The target is a universal stress protein family protein from Aneurinibacillus.

Target sequence: MKILIAVDESLFTKKSFEFITTNSFKDIEELHLVHVIPDYGHVVDVYPEIKHKLIEQATELLEKNLGYINDMEVIKIPEILQGESIAQCLCQYCDTHEIDLVLIGCRGLSDYDSLSLGSVSHNLVNQSKISVLIVK

Starting minibinder sequence: SSVYRKARRFLKRLYGDEKDAEIMYGLFEYYERARNRDPEGYRNAKLILRYLLGGNYRAFERALRSN

Backbone model:
């Protein structure tokens, strides 16, 4: 089974890792930790230091999240994607890498105080061809 | 002007590394110059600012509007 965990800086991302480690999924072949950063547009043509800053911050986030699963004996694949639509980026990645299941927090950082499902998780459920587990 | 000074102060306080603070200030400066002149550049710079500032974005906006 190939599982994708959608990573951001919210507390709900950590709940995805807690769910995986607590519920003892069988036969996990690959665990993909995927984070999506915004499109640079032509900003990086004028101000290229921004590209390095975006990549540095995303890399640190993924390294921190890899720390949550250090003790898991599974192939761990951290990946940074870039795009305007997080849900679309995740769906395209899932197709390319034959992902079987996506775990995503019910809300992201910008949705932290909301009582409703965040826009990314909502869009992902509507666009995904594979099973999505929304973690609360 | 006043908005630039407020932004620089906020970013300097937020980022311990002076290089990081200067990178963020440069992005803000690009963003402000793009206002009403380059709609695509303005939008992209805003998205990048929001992403990099994360949970501090609202506080940043408030600091720019303070009297």
């Amino acid at each position: 089974m190939k599982i994708l965990i959608a990573v951001d800086e919210s507390l709900f991302t950590k709940k995805s890792f807690e769910f995986i480690t607590t519920n003892s999924f069988k036969d996990i072949e690959e665990l993909h930790l995927v984070h999506v950063i915004p499109d640079y547009g032509h900003v990086v043509d004028v101000y290229p230091e921004i590209k390095h800053k975006l990549i540095e911050q995303a890399t640190e986030l993924l390294e921190k999240n890899l720390g949550y699963i250090n003790d898991m004996e599974v192939i761990k694949i951290p990946e940074i994607l870039q795009g305007e639509s997080i849900a679309q980026c995740l769906c395209q990645y899932c197709d390319t890498h034959e992902i079987d299941l996506v775990l995503i927090g019910c809300r992201g950082l910008s949705d932290y105080d909301s009582l409703s499902l965040g826009s990314v998780s909502h869009n992902l459920v509507n666009q995904s061809k594979i099973s999505v587990l929304i973690v609360k | 002007s006043s908005v630039y000074r407020k932004a620089r102060r906020f970013l300097k306080r937020l980022y311990g590394d002076e290089k990081d603070a200067e990178i963020m200030y440069g992005l803000f400066e690009y963003y402000e110059r793009a206002r009403n002149r380059d709609p695509e550049g303005y939008r992209n710079a805003k998205l990048i600012l929001r992403y990099l500032l994360g949970g501090n974005y609202r506080a940043f906006e408030r600091a720019l509007r303070s009297n």

Every structure and effect described here comes from a computed prediction of the interface, with nothing measured.

## Trial 1

Changing the binder's Glu22 to Asp, Asn44 to Ser and Tyr51 to Pro gives a far poorer predicted binder, so the starting design remains the running best. Tyr51 normally hydrogen bonds to target His35 and rests against target Ile37, Pro38 and Leu54. The variant cannot be placed reliably on the target. Proline is a likely culprit, since it removes the ring and tends to disrupt a helix, here helix 3, but the other changes may contribute.

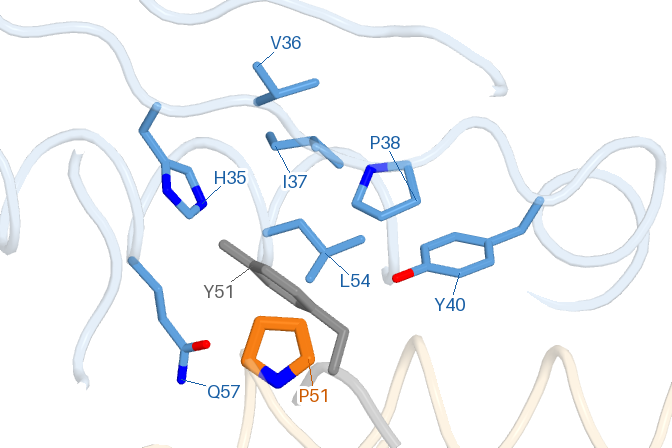
Binder Tyr51 to Pro near target His35, Ile37, Pro38 and Leu54, with the old side chain gray, the new one orange and target residues blue. These views use one predicted model apiece and draw its polar contacts as dashes; the text counts only contacts that most of the models share.

## Trial 2

Gly26 to Asn, Asn44 to Arg and Leu47 to Arg are together computed to be favorable, and all three carry forward into the new running best.

On binder helix 3, Asn44 simply lies against target Tyr40. Arg44 forms salt bridges with target Asp39 and Glu84, hydrogen bonds to the Asp39 backbone, and lies along target Tyr40, Gly41 and Val43. Where Leu47 only grazes target Pro38, Arg47 also pairs with target Glu84. Long, positive side chains appear to suit these acidic loops.

On helix 2, Asn26 makes a backbone hydrogen bond with target Tyr47, while those from binder Glu22 and Ile23 disappear. The trial does not separate the contributions of the three changes.

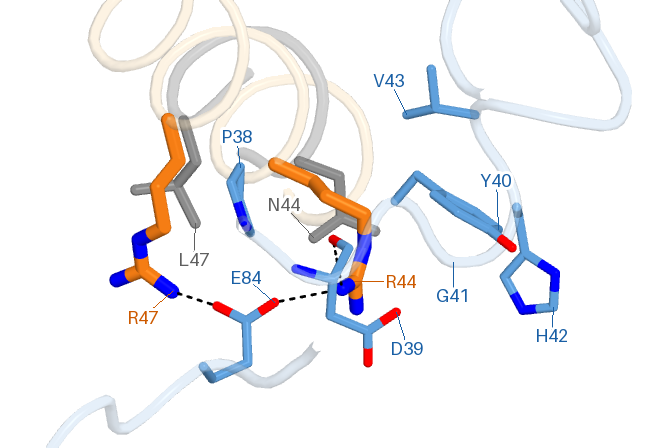
Binder Asn44 to Arg and Leu47 to Arg near target Pro38, Asp39, Tyr40 and Glu84.

## Trial 3

With Asn26 to Gln, Leu52 to Asp and Gly55 to Val, the design is a much poorer predicted binder than the running best. No dependable complex emerges, so only the old contacts offer clues. Leu52 sits against target Lys53 and Leu54, and a short, charged aspartate probably covers their nonpolar atoms badly. Lengthening Asn26 could also upset its hydrogen bond with target Tyr47.

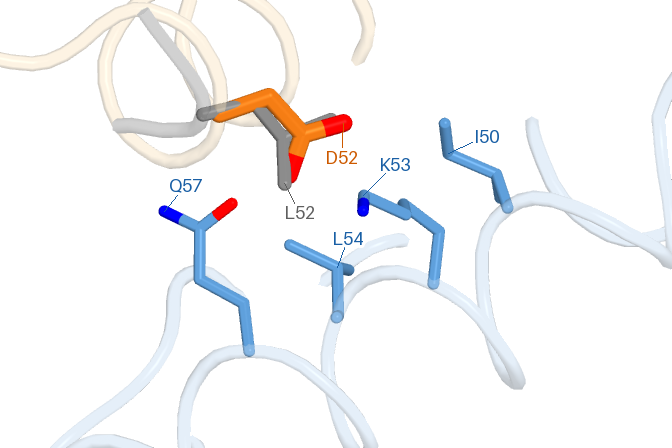
Binder Leu52 to Asp, superimposed on the earlier design's pose, near target Ile50, Lys53, Leu54 and Gln57.

## Trial 4

The combination of Met24 to Asp, Ile48 to Met and Arg58 to Gly is computed to be unfavorable. Asp24 gains a salt bridge with target Lys53, and Met48 keeps the isoleucine's partners while reaching target Leu54. However, Gly58 gives up the arginine's hydrogen bond and packing with target Tyr112, and binder Asn26 loses its hydrogen bond. These losses, perhaps with glycine loosening helix 4, may outweigh the gains.

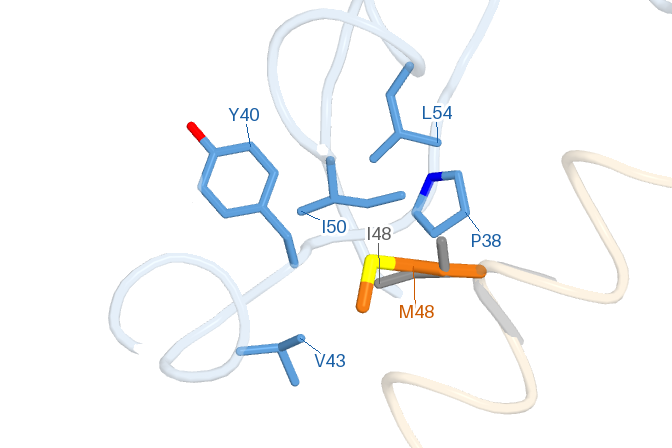
Binder Ile48 to Met among target Pro38, Tyr40, Val43, Ile50 and Leu54.

## Trial 5

Tyr30 to Phe, Arg44 to Gly and Leu52 to Met make a poorer predicted binder. Phe30 adds contacts with target His42 and Val43, and Met52 extends to target Gln57 while keeping the leucine's neighbors. Gly44, lacking a side chain, retains none of the arginine's network around target Asp39 and Glu84. That is the most plausible cost, and the extra packing does not seem to repay it.

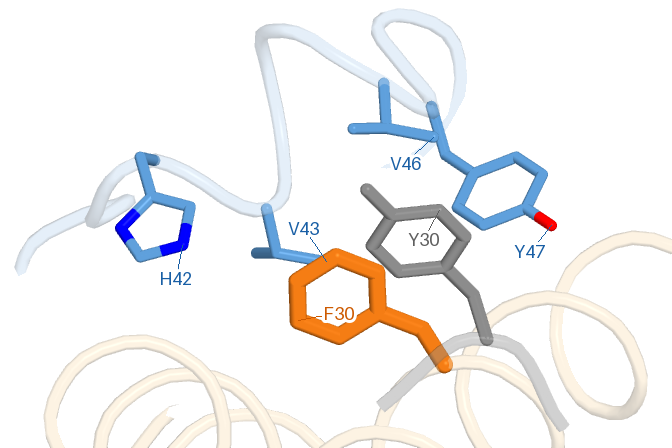
Binder Tyr30 to Phe beside target His42, Val43, Val46 and Tyr47.

## Trial 6

This trial changes Tyr31 to Phe, Arg44 to Glu and Ile48 to Arg, and is computed to be strongly unfavorable. The binder's placement becomes uncertain, but the old contacts suggest two problems. Glu44 would bring a negative charge toward target Asp39 and Glu84. Arg48 would push a charge into the largely nonpolar patch that Ile48 covers, made of target Pro38, Tyr40, Val43 and Ile50.

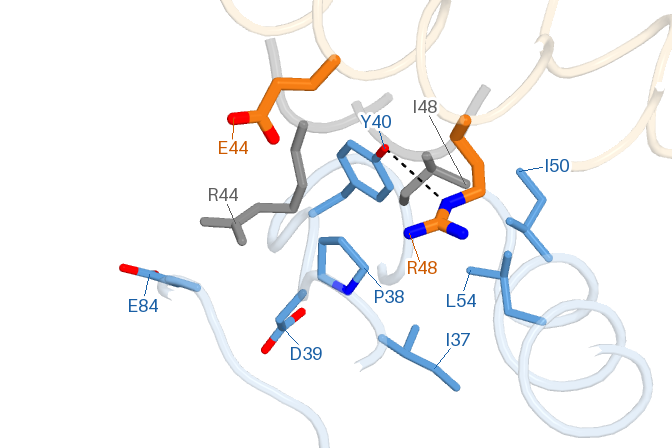
Binder Ile48 to Arg and Arg44 to Glu near target Pro38, Asp39, Tyr40, Ile50 and Glu84.

## Trial 7

Combining Gly16 to Lys with two reversions, Asn26 to Gly and Arg44 to Asn, yields a poorer predicted binder. Binder loop position 16 has no lasting target contact in either form, and Gly26 only brushes target Tyr47. Asn44 still hydrogen bonds to the backbone of target Asp39 but cannot form salt bridges. Since Arg47 is still present, the result suggests that Asn26, Arg44 or both add something of their own.

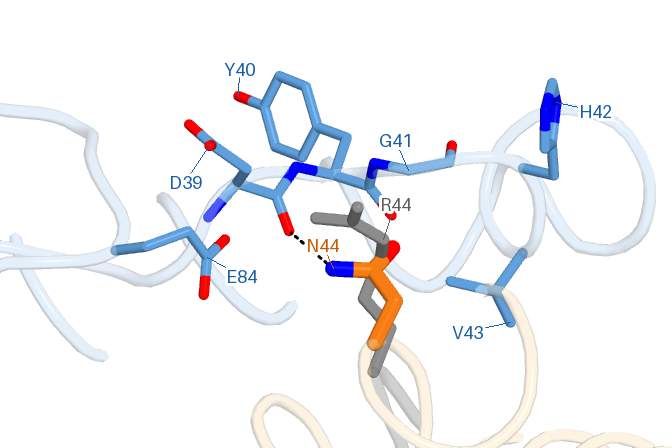
Binder Arg44 to Asn near target Asp39, Tyr40, Gly41 and Glu84.

## Trial 8

Asn26 to Val, Leu27 to Tyr and Arg47 to Leu are computed to be very unfavorable as a set. Val26 still touches target Tyr47 but without the hydrogen bond, while Tyr27 keeps target Ile50 and also reaches Tyr47. Leu47 abandons the salt bridge with target Glu84. Binder Arg43 picks up that partner, apparently without making up the difference. Binder Tyr30, Arg44 and Ile48 each lose some packing too, so the damage may be spread across both helices.

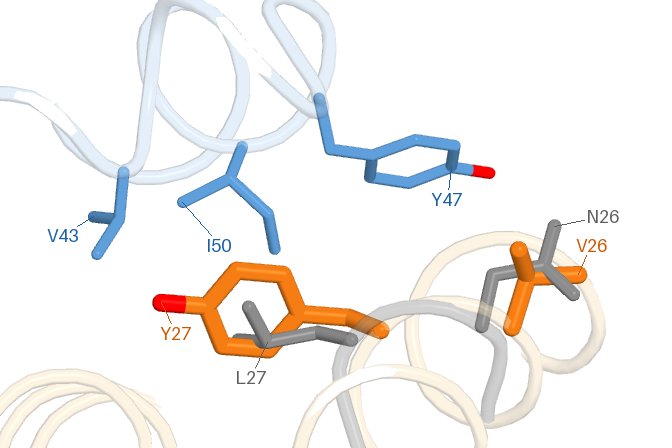
Binder Leu27 to Tyr and Asn26 to Val beside target Val43, Tyr47 and Ile50.

## Trial 9

The variant with Tyr31 to Phe, Arg47 to Gln and Tyr51 to Phe is a poorer predicted binder than the running best. Nonpolar contact largely survives: Phe31 adds target Val46, and Phe51 keeps all the tyrosine's packing partners. What goes is the hydrogen bond from position 51 to target His35 and, as Gln47 settles against target Pro38, a salt bridge with target Glu84. Either polar loss could explain the result.

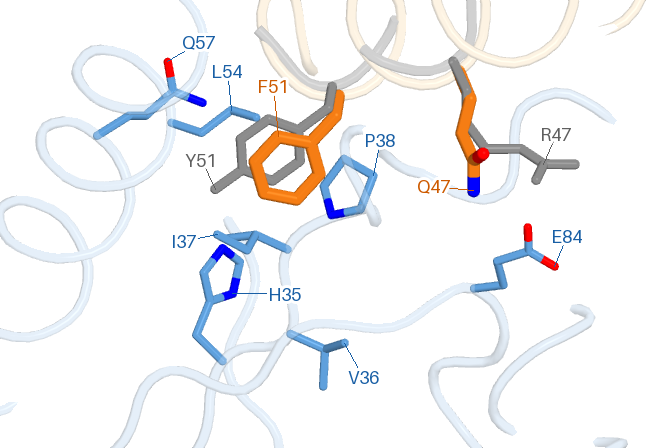
Binder Tyr51 to Phe and Arg47 to Gln near target His35, Pro38, Leu54 and Glu84.

## Trial 10

Changing Leu27 to Met, Arg47 to Tyr and Gly55 to Trp is computed to be unfavorable. Met27 spreads from target Ile50 onto Val43 and Tyr47, and Trp55 leans on target Leu109, which glycine hardly reaches. The new tyrosine at binder position 47 meets target Pro38 instead of Glu84. Again binder Arg43 steps in to pair with that glutamate, and again it seems an inadequate substitute.

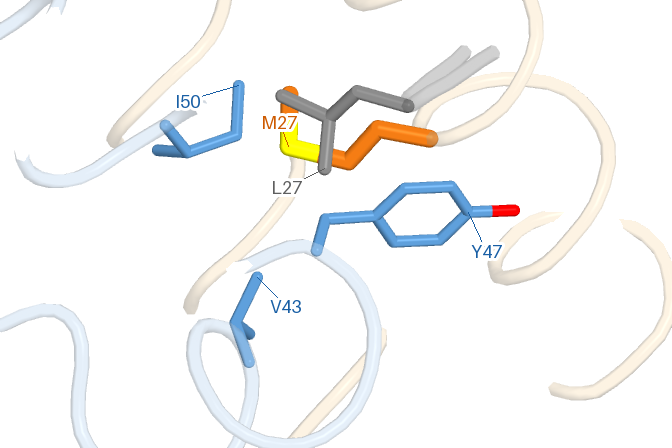
Binder Leu27 to Met beside target Val43, Tyr47 and Ile50.

## Trial 11

Ile23 to Asp, Leu27 to Arg and Arg44 to Asn produce a far poorer predicted binder, with no trustworthy docked arrangement. Judging from the running best, Asp23 would face the like charge of target Glu49, and Arg27 would put a charge against target Ile50. Asn44 forfeits its salt bridges as well. That same reversion accompanies a milder decline in trial 7, which hints that the helix 2 charges add to the harm.

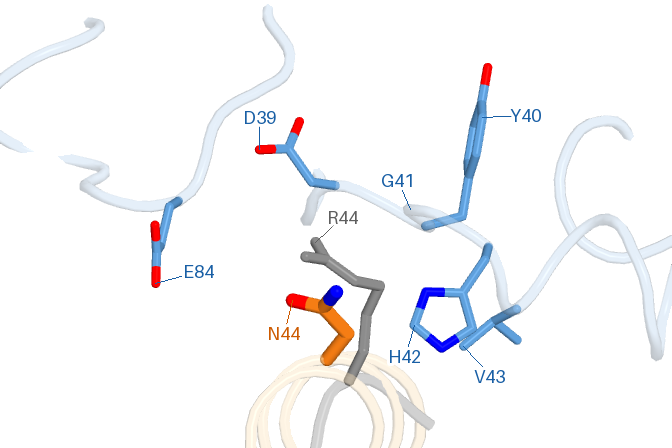
Binder Arg44 to Asn with target Asp39, Tyr40, Val43 and Glu84.

## Trial 12

With Arg5 to Glu, Ile23 to Thr and Glu29 to Lys, the design is a better predicted binder. It becomes the running best, and all three changes carry forward.

Thr23 keeps the isoleucine's contact with target Glu49 and adds target Ile50. Glu5, on helix 1, has no stable contact with the target, and Lys29 only skims target Tyr47. Their neighbors also adjust: Asn26 switches its hydrogen bond from target Tyr47 to Glu49, Leu27 gains target Val43, and Tyr30 gains target His42. In exchange, Tyr31 leaves target Val43, and Arg44 loses its hydrogen bond to the target Asp39 backbone.

The smaller, polar threonine may let helix 2 seat more comfortably, though the two charge reversals could also matter.

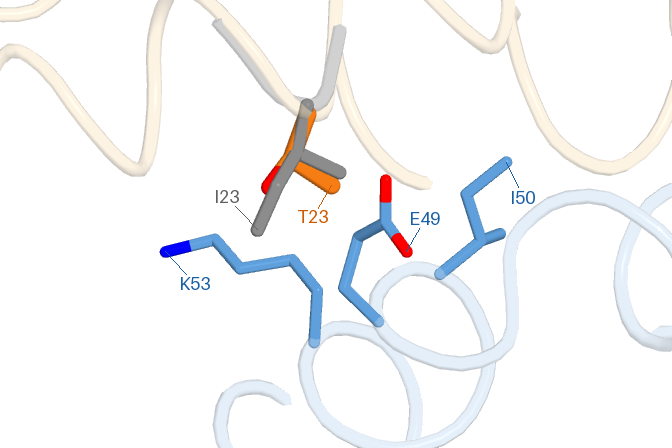
Binder Ile23 to Thr beside target Glu49, Ile50 and Lys53.

## Trial 13

Against the new running best, Arg44 to Asn, Leu52 to Thr and Gly55 to Tyr are computed to be highly unfavorable. Asn44 loses the salt bridges with target Asp39 and Glu84. Thr52 makes only glancing contact with target Leu54 and Gln57, whereas leucine rests on Lys53 and Leu54. Tyr55 does reach target Leu109, but that probably cannot offset loosening helix 3 at two points.

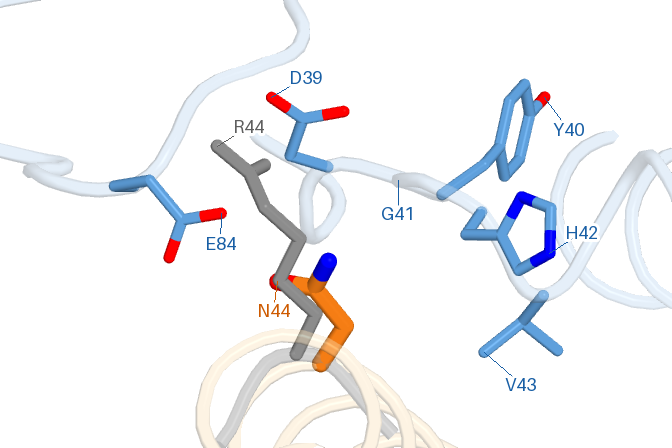
Binder Arg44 to Asn beside target Asp39, Gly41, His42 and Glu84.

## Trial 14

Asn26 to Trp, Tyr30 to Phe and Tyr51 to Val give a much poorer predicted binder, whose position on the target is unresolved. Valine has neither the reach nor the hydroxyl that Tyr51 offers target His35, and bulky Trp26 is unlikely to reproduce the asparagine's hydrogen bond with target Glu49. Phe30 keeps its packing in trial 5, making it the less likely suspect.

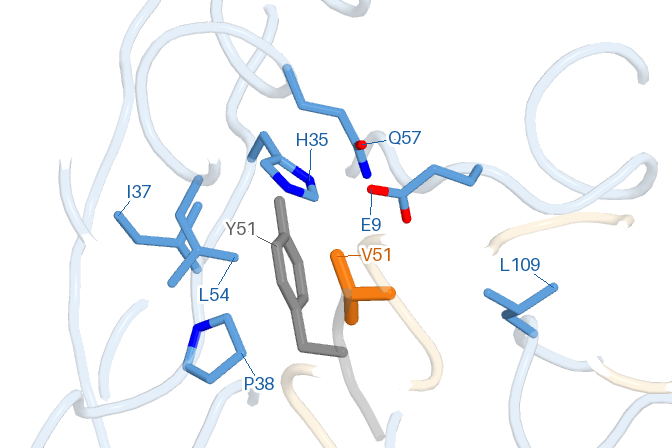
Binder Tyr51 to Val near target His35, Ile37, Pro38 and Leu54.

## Trial 15

Together, Glu22 to Gln, Thr23 to Ile and Arg44 to Lys are computed to be unfavorable. Position 22 has no persistent target contact either way, and Lys44 reproduces the arginine's salt bridges and its contact with target Gly41.

Ile23 loses target Ile50, and the contacts that binder Asn26, Leu27 and Tyr30 gain in trial 12 vanish. This supports the idea that Thr23 helps seat helix 2. Binder Glu40 also ends up near the like charge of target Glu84, so the cause is not isolated and lysine's own effect remains open.

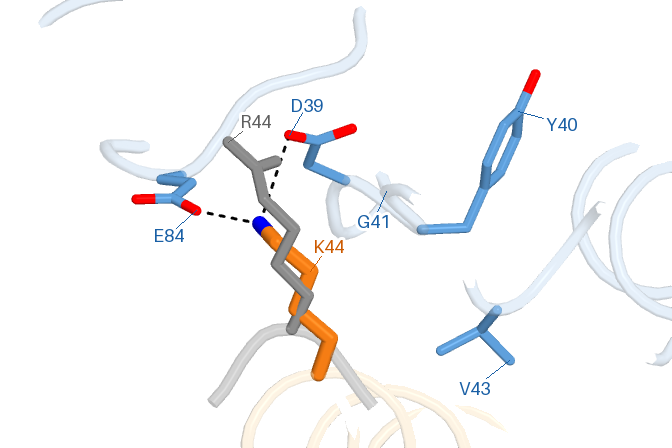
Binder Arg44 to Lys near target Asp39, Gly41 and Glu84.

## Trial 16

The design carrying Leu27 to Trp, Arg47 to Asn and Tyr51 to Glu is a far poorer predicted binder than the running best. Trp27 trades target Val43 for Tyr47, and Asn47 leaves target Glu84 for Pro38. Glu51 still hydrogen bonds to target His35 and adds a backbone hydrogen bond with target Gln57, but loses the ring's packing against target His35 and Ile37. Hydrogen bonds at position 51 thus do not rescue this combination, plausibly because the ring and the Arg47 charge are both gone.

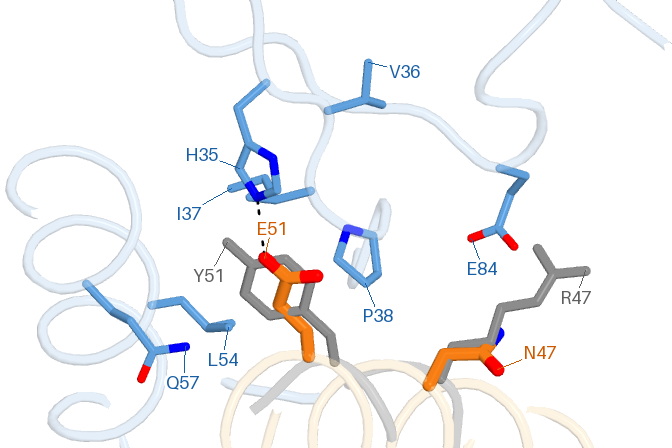
Binder Tyr51 to Glu and Arg47 to Asn near target His35, Ile37, Pro38, Gln57 and Glu84.

## What the predictions favor

The overall best is the trial 12 design, which adds Arg5 to Glu, Ile23 to Thr and Glu29 to Lys to the earlier Gly26 to Asn, Asn44 to Arg and Leu47 to Arg. It is a far better predicted binder than the start, and its interface is modelled with confidence.

Final sequence: SSVYEKARRFLKRLYGDEKDAETMYNLFKYYERARNRDPEGYRRAKRILRYLLGGNYRAFERALRSN

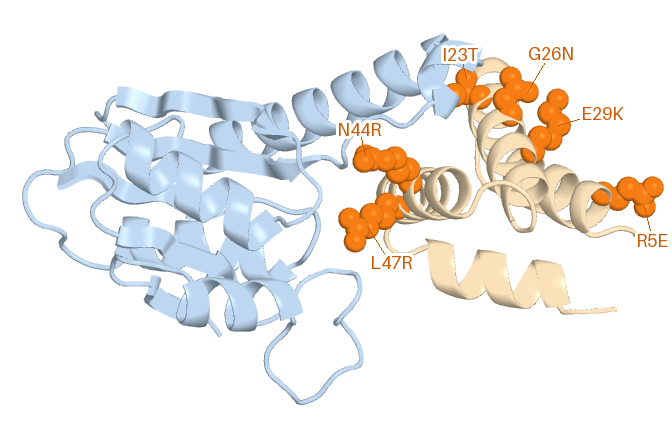
The whole final complex, with the target pale blue, the binder pale orange and side chains that differ from the start as orange spheres.

Because every trial bundles changes, preferences at single positions are inferences. On binder helix 3, the predictions favor long, positive side chains at 44 and 47, with Arg44 bridging target Asp39 and Glu84 and Arg47 also holding Glu84. Beside them they favor nonpolar Ile48 and Leu52 around target Leu54. Tyr51 supplies both a ring for target Ile37 and Pro38 and a hydrogen bond for target His35.

On helix 2, they favor modest polar residues near target Glu49, namely Thr23 and Asn26. Leu27 covers target Val43 and Ile50, and aromatic Tyr30 spans target His42, Val43, Val46 and Tyr47. Asp20 pairs with target Lys53, though it also lies near target Glu56 and is never varied.

The predictions argue against removing the positive charge at binder position 44 or 47, putting charges at 27, 48 or 52, and replacing Tyr51, especially with a residue lacking an aromatic ring. Bulk at position 55 reaches target Leu109 without rescuing either design that gains that contact, so the predictions favor keeping the salt bridges and their nonpolar neighbors over trading them for extra packing at the edge.